Designing a nanobody against the 8-oxo-dGTP pyrophosphatase MutT

The starting design is a 122-residue nanobody that sits against loops and a helix of MutT, an enzyme of the NUDIX family. Nothing here is measured: all structures and binding effects are computed predictions.

Target sequence: MSNLDRSFWTGREVRVVDPTAIVQVGALCLRDGKDEKEVLLVKSSRGRWIVPKGWPMDGHTDAETAKIEAWEEAGLRKGKVSKAPIGGYVTEKRFDDGRVAPCHVSVYRIDVKQMTKTYPEAGLRKRKWVPLKKAIKKVDDVGLRAFLGALK

Starting nanobody: EVQLVESGGGVVQPGGSLRLSCAASGFTGPVIGMYWYRQAAGIERELIASILRTGTTNYADSVKGRFTISRDNSENTMYLQMNSLRAEDTGLYYCVKVYLDTSLGFRVKYVWGQGTLVTVSS

Here is the predicted structure of the unmutated complex.
């Protein structure tokens, strides 16, 4: 899991070479809390706390994709998204047919300005603002936990 | 190439009902979700209803209780049942299909219909 920078998403790396090479785009949504930054977590379909994330979107940059995923999954209405990923992590992707593959998540920072309650996945996923220190303990995914821990 | 065709728009009196349909031509990959958007004159498009692959639905407050999104099982057709229509429901209604293209890696694709006009007028 050595390739966590933006070069993974350059034009040179757009082509699919390895069918096991699974890539996704993640959104680290942040806001100011009372004593520290808070991060937006969502509950996955398998009941685990994660950040909003999903597949790259045709016709969109990965930064735009991160913003769209945060809206679809968690109700982000307004926010400033970083132009480059701030890092990434490796997780496990389980497909509906039971297949499992390693997945590289390229993470974009979003400084949240406004949330909405009407969004595509409202009712499917719980969302929660969590202080960063608590978020590190709340996520089970080893890769995501390490990523959040490195944000200091 | 996937295309979406809306139908069922038209002119209706306040309090009336319309049923919009959205049919896809061509094969898509696995469906992620299907949405209805509305655009009134001078206003940005707004999401008014969604139905996910799981069957989970969501509605804007302005239509909740009056509009129902649904789809055919294993078919490429989505519907919006609109009851108790009001003047503020006038606008262009767009269907959107969101699916996963697996042909060259995994990429999400959005397909938009051309829109169907709904006019609520006495």
């Amino acid at each position: 899991m050595s390739n966590l920078d933006r070069s993974f998403w350059t034009g040179r790396e757009v082509r699919v070479v390895d069918p096991t090479a699974i890539v996704q785009v993640g959104a680290l949504c942040l806001r100011d809390g009372k004593d520290e930054k808070e991060v937006l977590l969502v509950k996955s379909s398998r009941g685990r706390w994660i950040v909003p994330k999903g597949w790259p979107m045709d016709g969109h940059t990965d930064a735009e994709t991160a913003k769209i995923e945060a809206w679809e999954e968690a109700g982000l209405r307004k926010g400033k998204v970083s132009k480059a990923p701030i890092g990434g992590y490796v997780t496990e992707k389980r497909f509906d047919d039971g297949r499992v593959a390693p997945c590289h998540v390229s993470v974009y920072r979003i400084d949240v300005k406004q949330m909405t309650k009407t969004y595509p996945e409202a009712g499917l996923r719980k969302r929660k603002w969590v202080p960063l220190k608590k978020a590190i303990k709340k996520v089970d995914d080893v890769g995501l936990r390490a990523f959040l821990g490195a944000l200091k | 190439e996937v295309q979406l065709v809306e139908s069922g728009g038209g002119v209706v009196q306040p309090g009336g009902s319309l049923r919009l349909s959205c049919a896809a031509s061509g094969f898509t990959g696995p469906v992620i979700g299907m949405y209805w958007y509305r655009q009134a004159a001078g206003i940005e498009r707004e999401l008014i209803a969604s139905i996910l692959r799981t069957g989970t639905t969501n509605y804007a407050d302005s239509v909740k209780g009056r509009f129902t999104i649904s789809r055919d099982n294993s078919e490429n057709t989505m519907y919006l049942q609109m009851n108790s229509l009001r003047a503020e429901d006038t606008g262009l209604y767009y269907c959107v299909k969101v699916y996963l293209d697996t042909s060259l890696g995994f990429r999400v694709k959005y397909v938009w219909g051309q829109g169907t006009l709904v006019t609520v007028s006495s």

Residues are numbered sequentially along each chain, without an antibody numbering scheme. The nanobody's CDR3 runs along the target loop from W55 to D58, while its Y35 and Y110 hydrogen-bond to E72 on the target helix. CDR2 and framework residues L47 and D61 meet a second target loop, from K117 to L124. This design is the current lead until a step improves on it.

Compare the V108F variant with the starting design: which is predicted to bind more tightly? The starting design, by far. In CDR3, V108 rests against target W55 and M57, and its backbone hydrogen-bonds to that of target P56 and D58. With phenylalanine, the nanobody cannot be placed reliably. The rigid ring may be too bulky where the backbones run so close.

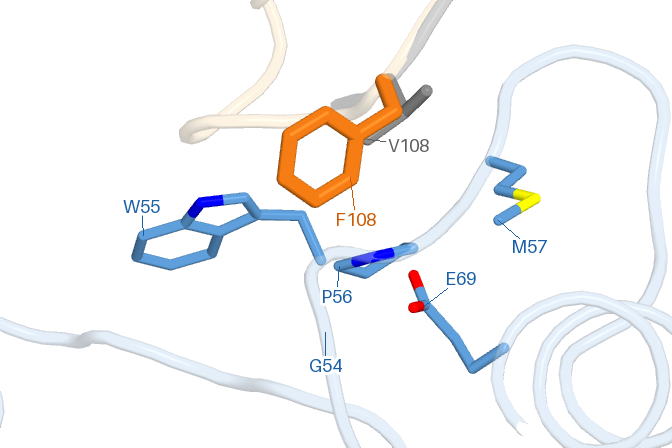
V108F is laid onto the earlier pose near target W55, M57 and E69, with the old side chain gray, the new one orange and target residues blue. The close-ups each come from a single predicted structure, whose polar contacts are dashed; only those that persist from model to model count as bonds in the text.

Rank the combination of S50Y, L52V and Y110H against the current lead: which is expected to bind more strongly? The lead, by a wide margin. In CDR2, S50 only grazes target P120, while L52 lies against target E121 and L124. In CDR3, Y110 contacts target M57 and bonds to target E72. The variant has no dependable pose, and the loss cannot be assigned to any one mutation.

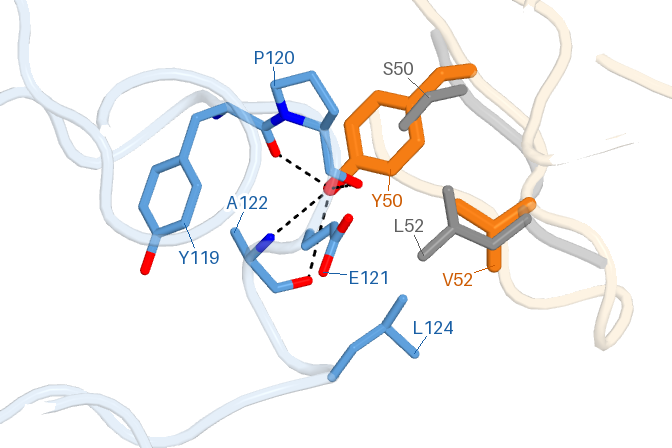
S50Y and L52V are shown beside target P120, E121 and L124.

How does predicted binding shift, if at all, with N58W? It shifts sharply downward. N58 in CDR2 touches target A122 and hydrogen-bonds to its backbone, whereas the variant finds no convincing position. Tryptophan probably cannot reproduce the close fit of a small amide against this loop.

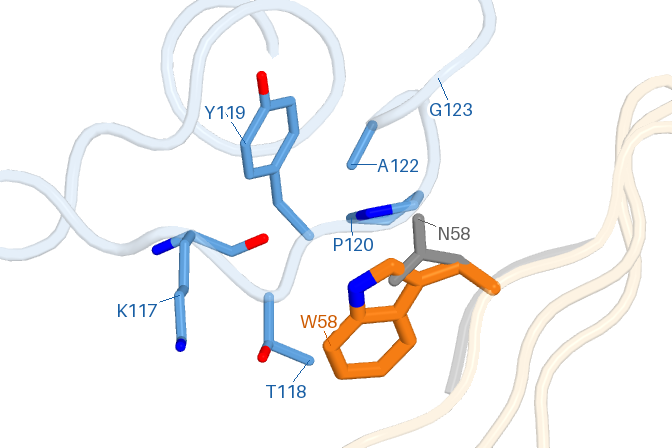
N58W is laid onto the earlier pose beside target P120, A122 and G123.

Is Y35F modelled as any worse at binding than the current lead? Yes, much worse. Y35 in CDR1 leans on target P120 and hydrogen-bonds to target E72. Phenylalanine lacks only the hydroxyl, yet the pose becomes uncertain, suggesting that the bond to the carboxylate is an important anchor.

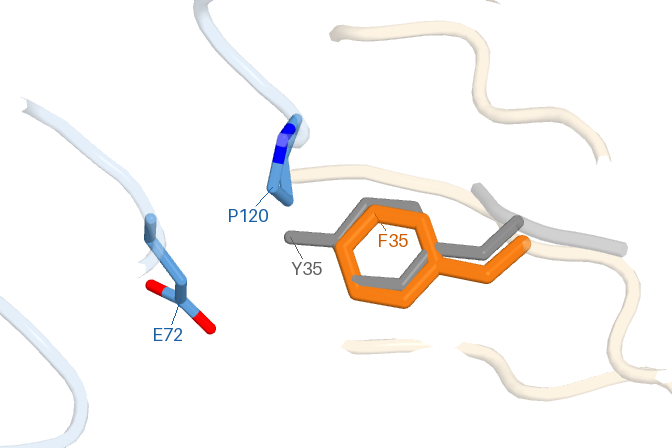
Y35F is shown with target E72 and P120.

Do R53H, L100M and R107I together make a better predicted binder than the current lead? No, a far poorer one. R53 in CDR2 just brushes target D96. In CDR3, L100 touches target W55, and R107 hydrogen-bonds to the backbone of target M57. No trustworthy pose emerges, so the contacts cannot show which mutation does the damage. The starting design remains the lead.

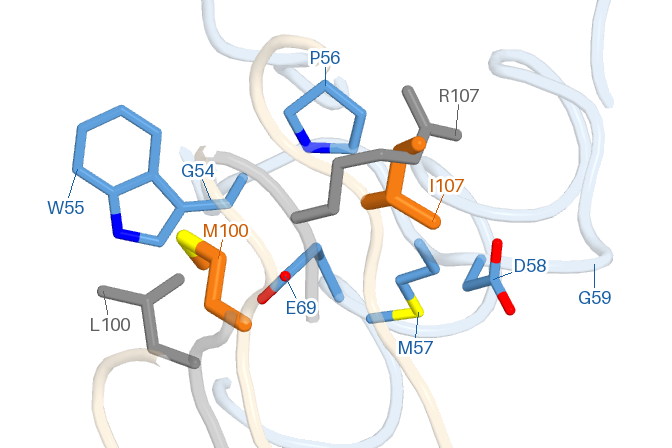
R107I and L100M are laid onto the earlier pose near target W55, M57 and D58.

Should L104R go into an affinity-maturation round? Yes; it is predicted to boost binding. L104 in CDR3 has no lasting contact with the target, but arginine forms a salt bridge with target D58. A long, positive side chain seems to put an idle position within reach of an acidic partner. L104R is carried forward.

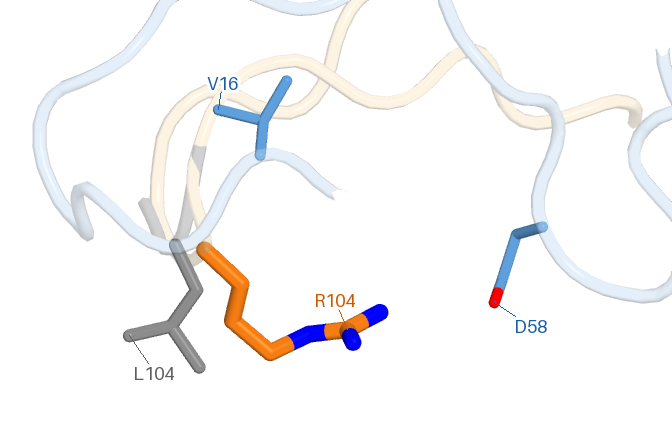
L104R is shown with target V16 and D58.

Compare V108K with the new lead: which is modelled to bind more tightly? The V108K variant, by a large margin. Lysine preserves this CDR3 position's contacts with target W55 and M57 and its backbone bonds to target P56 and D58, while adding salt bridges to E69 and E72 on the target helix. Its slender hydrocarbon stem apparently does the work of valine while its charged tip reaches the acids.

Elsewhere, the nanobody's L47, S50 and Y110 gain close contact with target T118, P120 and E72, respectively. V108K joins L104R in the current lead.

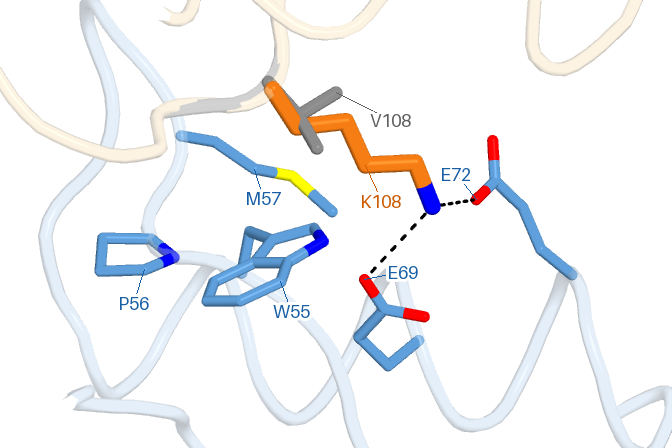
V108K is shown among target W55, M57, E69 and E72.

Rank Y110H alone against the current lead: which has the stronger computed binding? The lead does. Like tyrosine, histidine at this CDR3 position sits against target M57 and E72 and hydrogen-bonds to the latter. The nanobody adopts a different pose, but the local contacts do not explain the decline. Y110 stays.

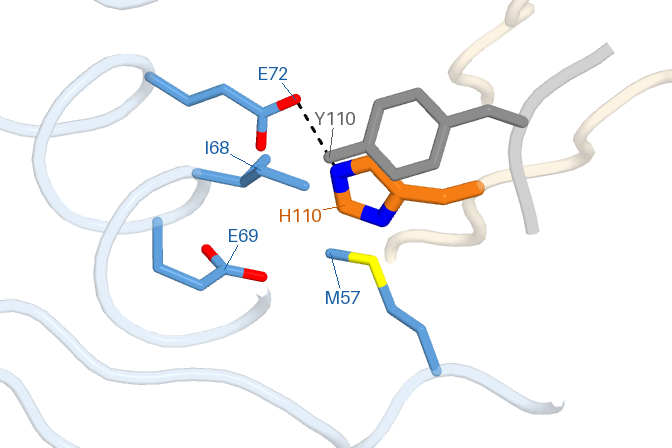
Y110H is shown beside target M57, I68, E69 and E72.

Does M34Q shift predicted binding in either direction? Not appreciably. Neither methionine nor glutamine at this CDR1 position makes sustained contact with the target, which fits the neutral result. The mutation is not kept.

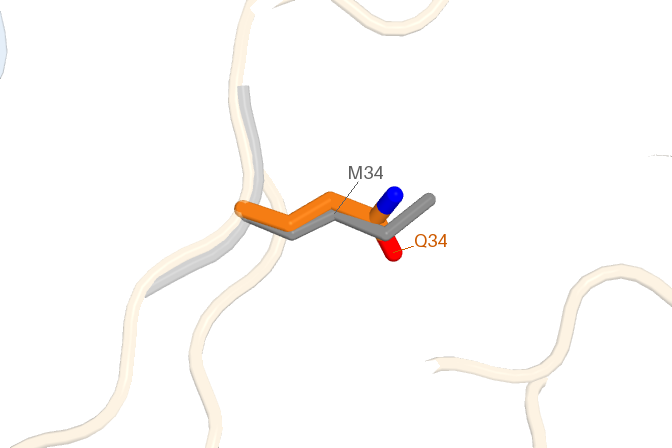
M34Q is shown with no target residue close enough to be drawn.

Is S50D expected to bind any worse than the current lead? Yes, far worse. In the lead, S50 of CDR2 nestles against target P120 and hydrogen-bonds to its backbone. Aspartate loses both contacts and touches target W71 in an altered pose. A negative charge may be unwelcome on this acidic surface, and a carboxylate cannot donate a hydrogen bond as serine can.

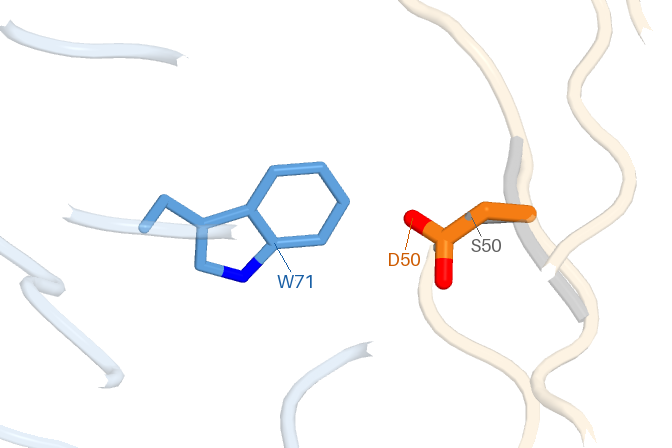
S50D is shown near target W71, with the old binder laid onto the new pose.

Is the K108H version a better predicted binder than the current lead? No, it is much poorer. K108 ties CDR3 to both the target's W55 loop and its E69 and E72, and with histidine no reliable pose is found. Shorter, ring-shaped and mostly uncharged, histidine probably matches neither the reach nor the charge of lysine.

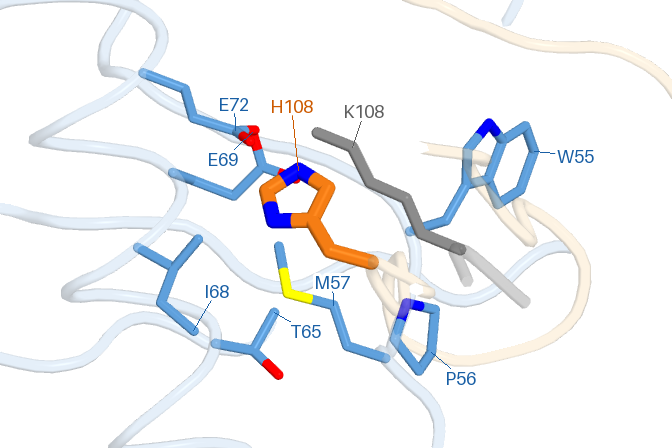
K108H is laid onto the earlier pose near target W55, M57, E69 and E72.

Does S50F belong in an affinity-maturation round? No; it severely undermines modelled binding. The ring lies against target P120 and L124, but this CDR2 position loses its hydrogen bond to the target backbone. The nanobody's Y35 also loses its bond to target E72, and its L47 and L52 lose contact with target T118 and E121, respectively. The added bulk may push these neighbours out of place.

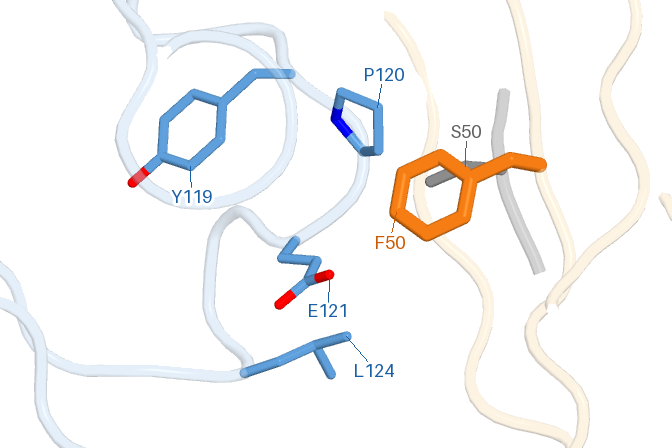
S50F is shown with target Y119, P120, E121 and L124.

Compare K108R with the current lead: which is predicted to hold the target more tightly? The lead. Arginine keeps the salt bridges to target E69 and E72 and the contacts with target W55 and M57, and also presses against E69, but the backbone bond to target D58 disappears. Nearby in CDR3, Y110 gains contact with target I68 while F106 loses target I22. Retaining the charge may explain why the loss is milder than with histidine, though the larger tip seems to disturb the backbone pairing.

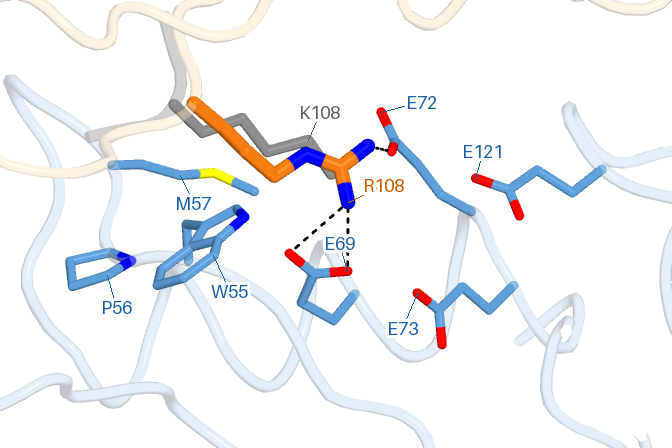
K108R is shown among target W55, P56, M57, E69 and E72.

Rank the combination of G29F, S103L and Y110H against the current lead: which is computed to bind more strongly? The variant appears stronger. Position 29 in CDR1 and position 103 in CDR3 have no persistent target contact before or after, and H110 keeps tyrosine's contacts with target M57 and E72.

The differences lie elsewhere on the nanobody. Y35 settles against target E72, framework Y37 hydrogen-bonds to target W71, and N58 adds a bond to the backbone of target P120, while F106 loses target I22. Since Y110H alone is unfavorable, the gain presumably depends on one or both of its companions, perhaps through loop shape. All three mutations are carried forward.

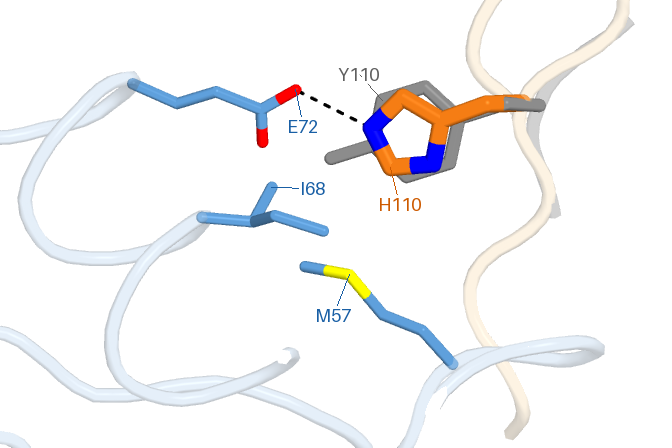
Y110H is shown with target M57, I68 and E72.

How does predicted binding shift, if at all, with M34Q, K108G and K109R together? It falls steeply. Position 34 in CDR1 still does not engage the target. In CDR3, G108 merely skims target W55, giving up lysine's backbone bonds and salt bridges. The pose changes, and position 109 trades its salt bridge with target D58 for bridges to target E69, E72, E73 and E121.

Losing K108 is a plausible cause, although this step does not isolate it. Reaching the acids from the neighbouring position does not appear to compensate, and the lead is unchanged.

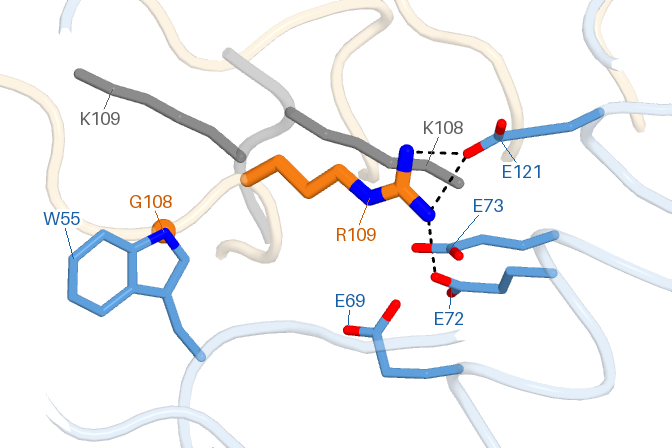
K108G and K109R are shown near target W55, E69, E72, E73 and E121, with the old binder laid onto the new pose.

The best design overall carries G29F, S103L, L104R, V108K and Y110H. It is predicted to bind far better than the start, with a confidently modelled interface.

Final nanobody: EVQLVESGGGVVQPGGSLRLSCAASGFTFPVIGMYWYRQAAGIERELIASILRTGTTNYADSVKGRFTISRDNSENTMYLQMNSLRAEDTGLYYCVKVYLDTLRGFRKKHVWGQGTLVTVSS

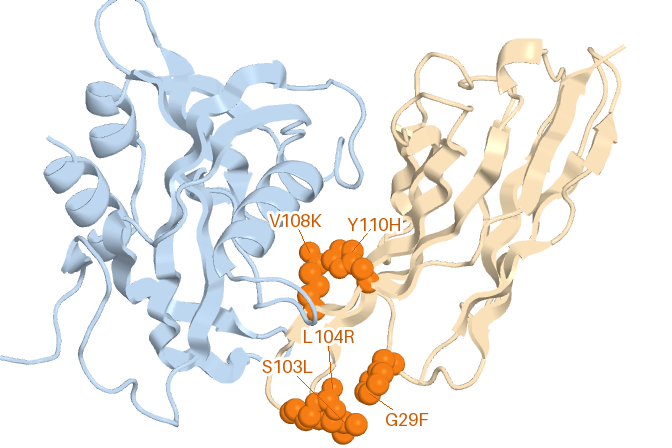
The final complex is shown with the target pale blue, the binder pale orange and the side chains that differ from the start as orange spheres.

The predictions favor a binder that brings well-placed positive charge to MutT's acidic surface. The clearest preference is lysine at binder position 108, which pairs its backbone with the target's W55 loop while reaching target E69 and E72. Arginine does less well there, and phenylalanine and histidine do badly. Target D58 also suits basic partners: L104R helps when introduced, although R107 and K109 supply those salt bridges in the final model. Hydrophobic L100 and F106 in CDR3 cover target W55, and framework L47 lies across target W71 and the P120 loop.

The predictions also favor keeping the binder's hydrogen-bonding groups: the Y35 hydroxyl for target E72, and small, polar S50 and N58 for the target backbone at P120 and A122. Histidine at binder position 110 is favored only in combination, here with G29F and S103L. The changes to avoid are bulk at binder positions 50 and 58, an acid at 50, loss of the hydroxyl at 35, and replacement of the lysine at 108.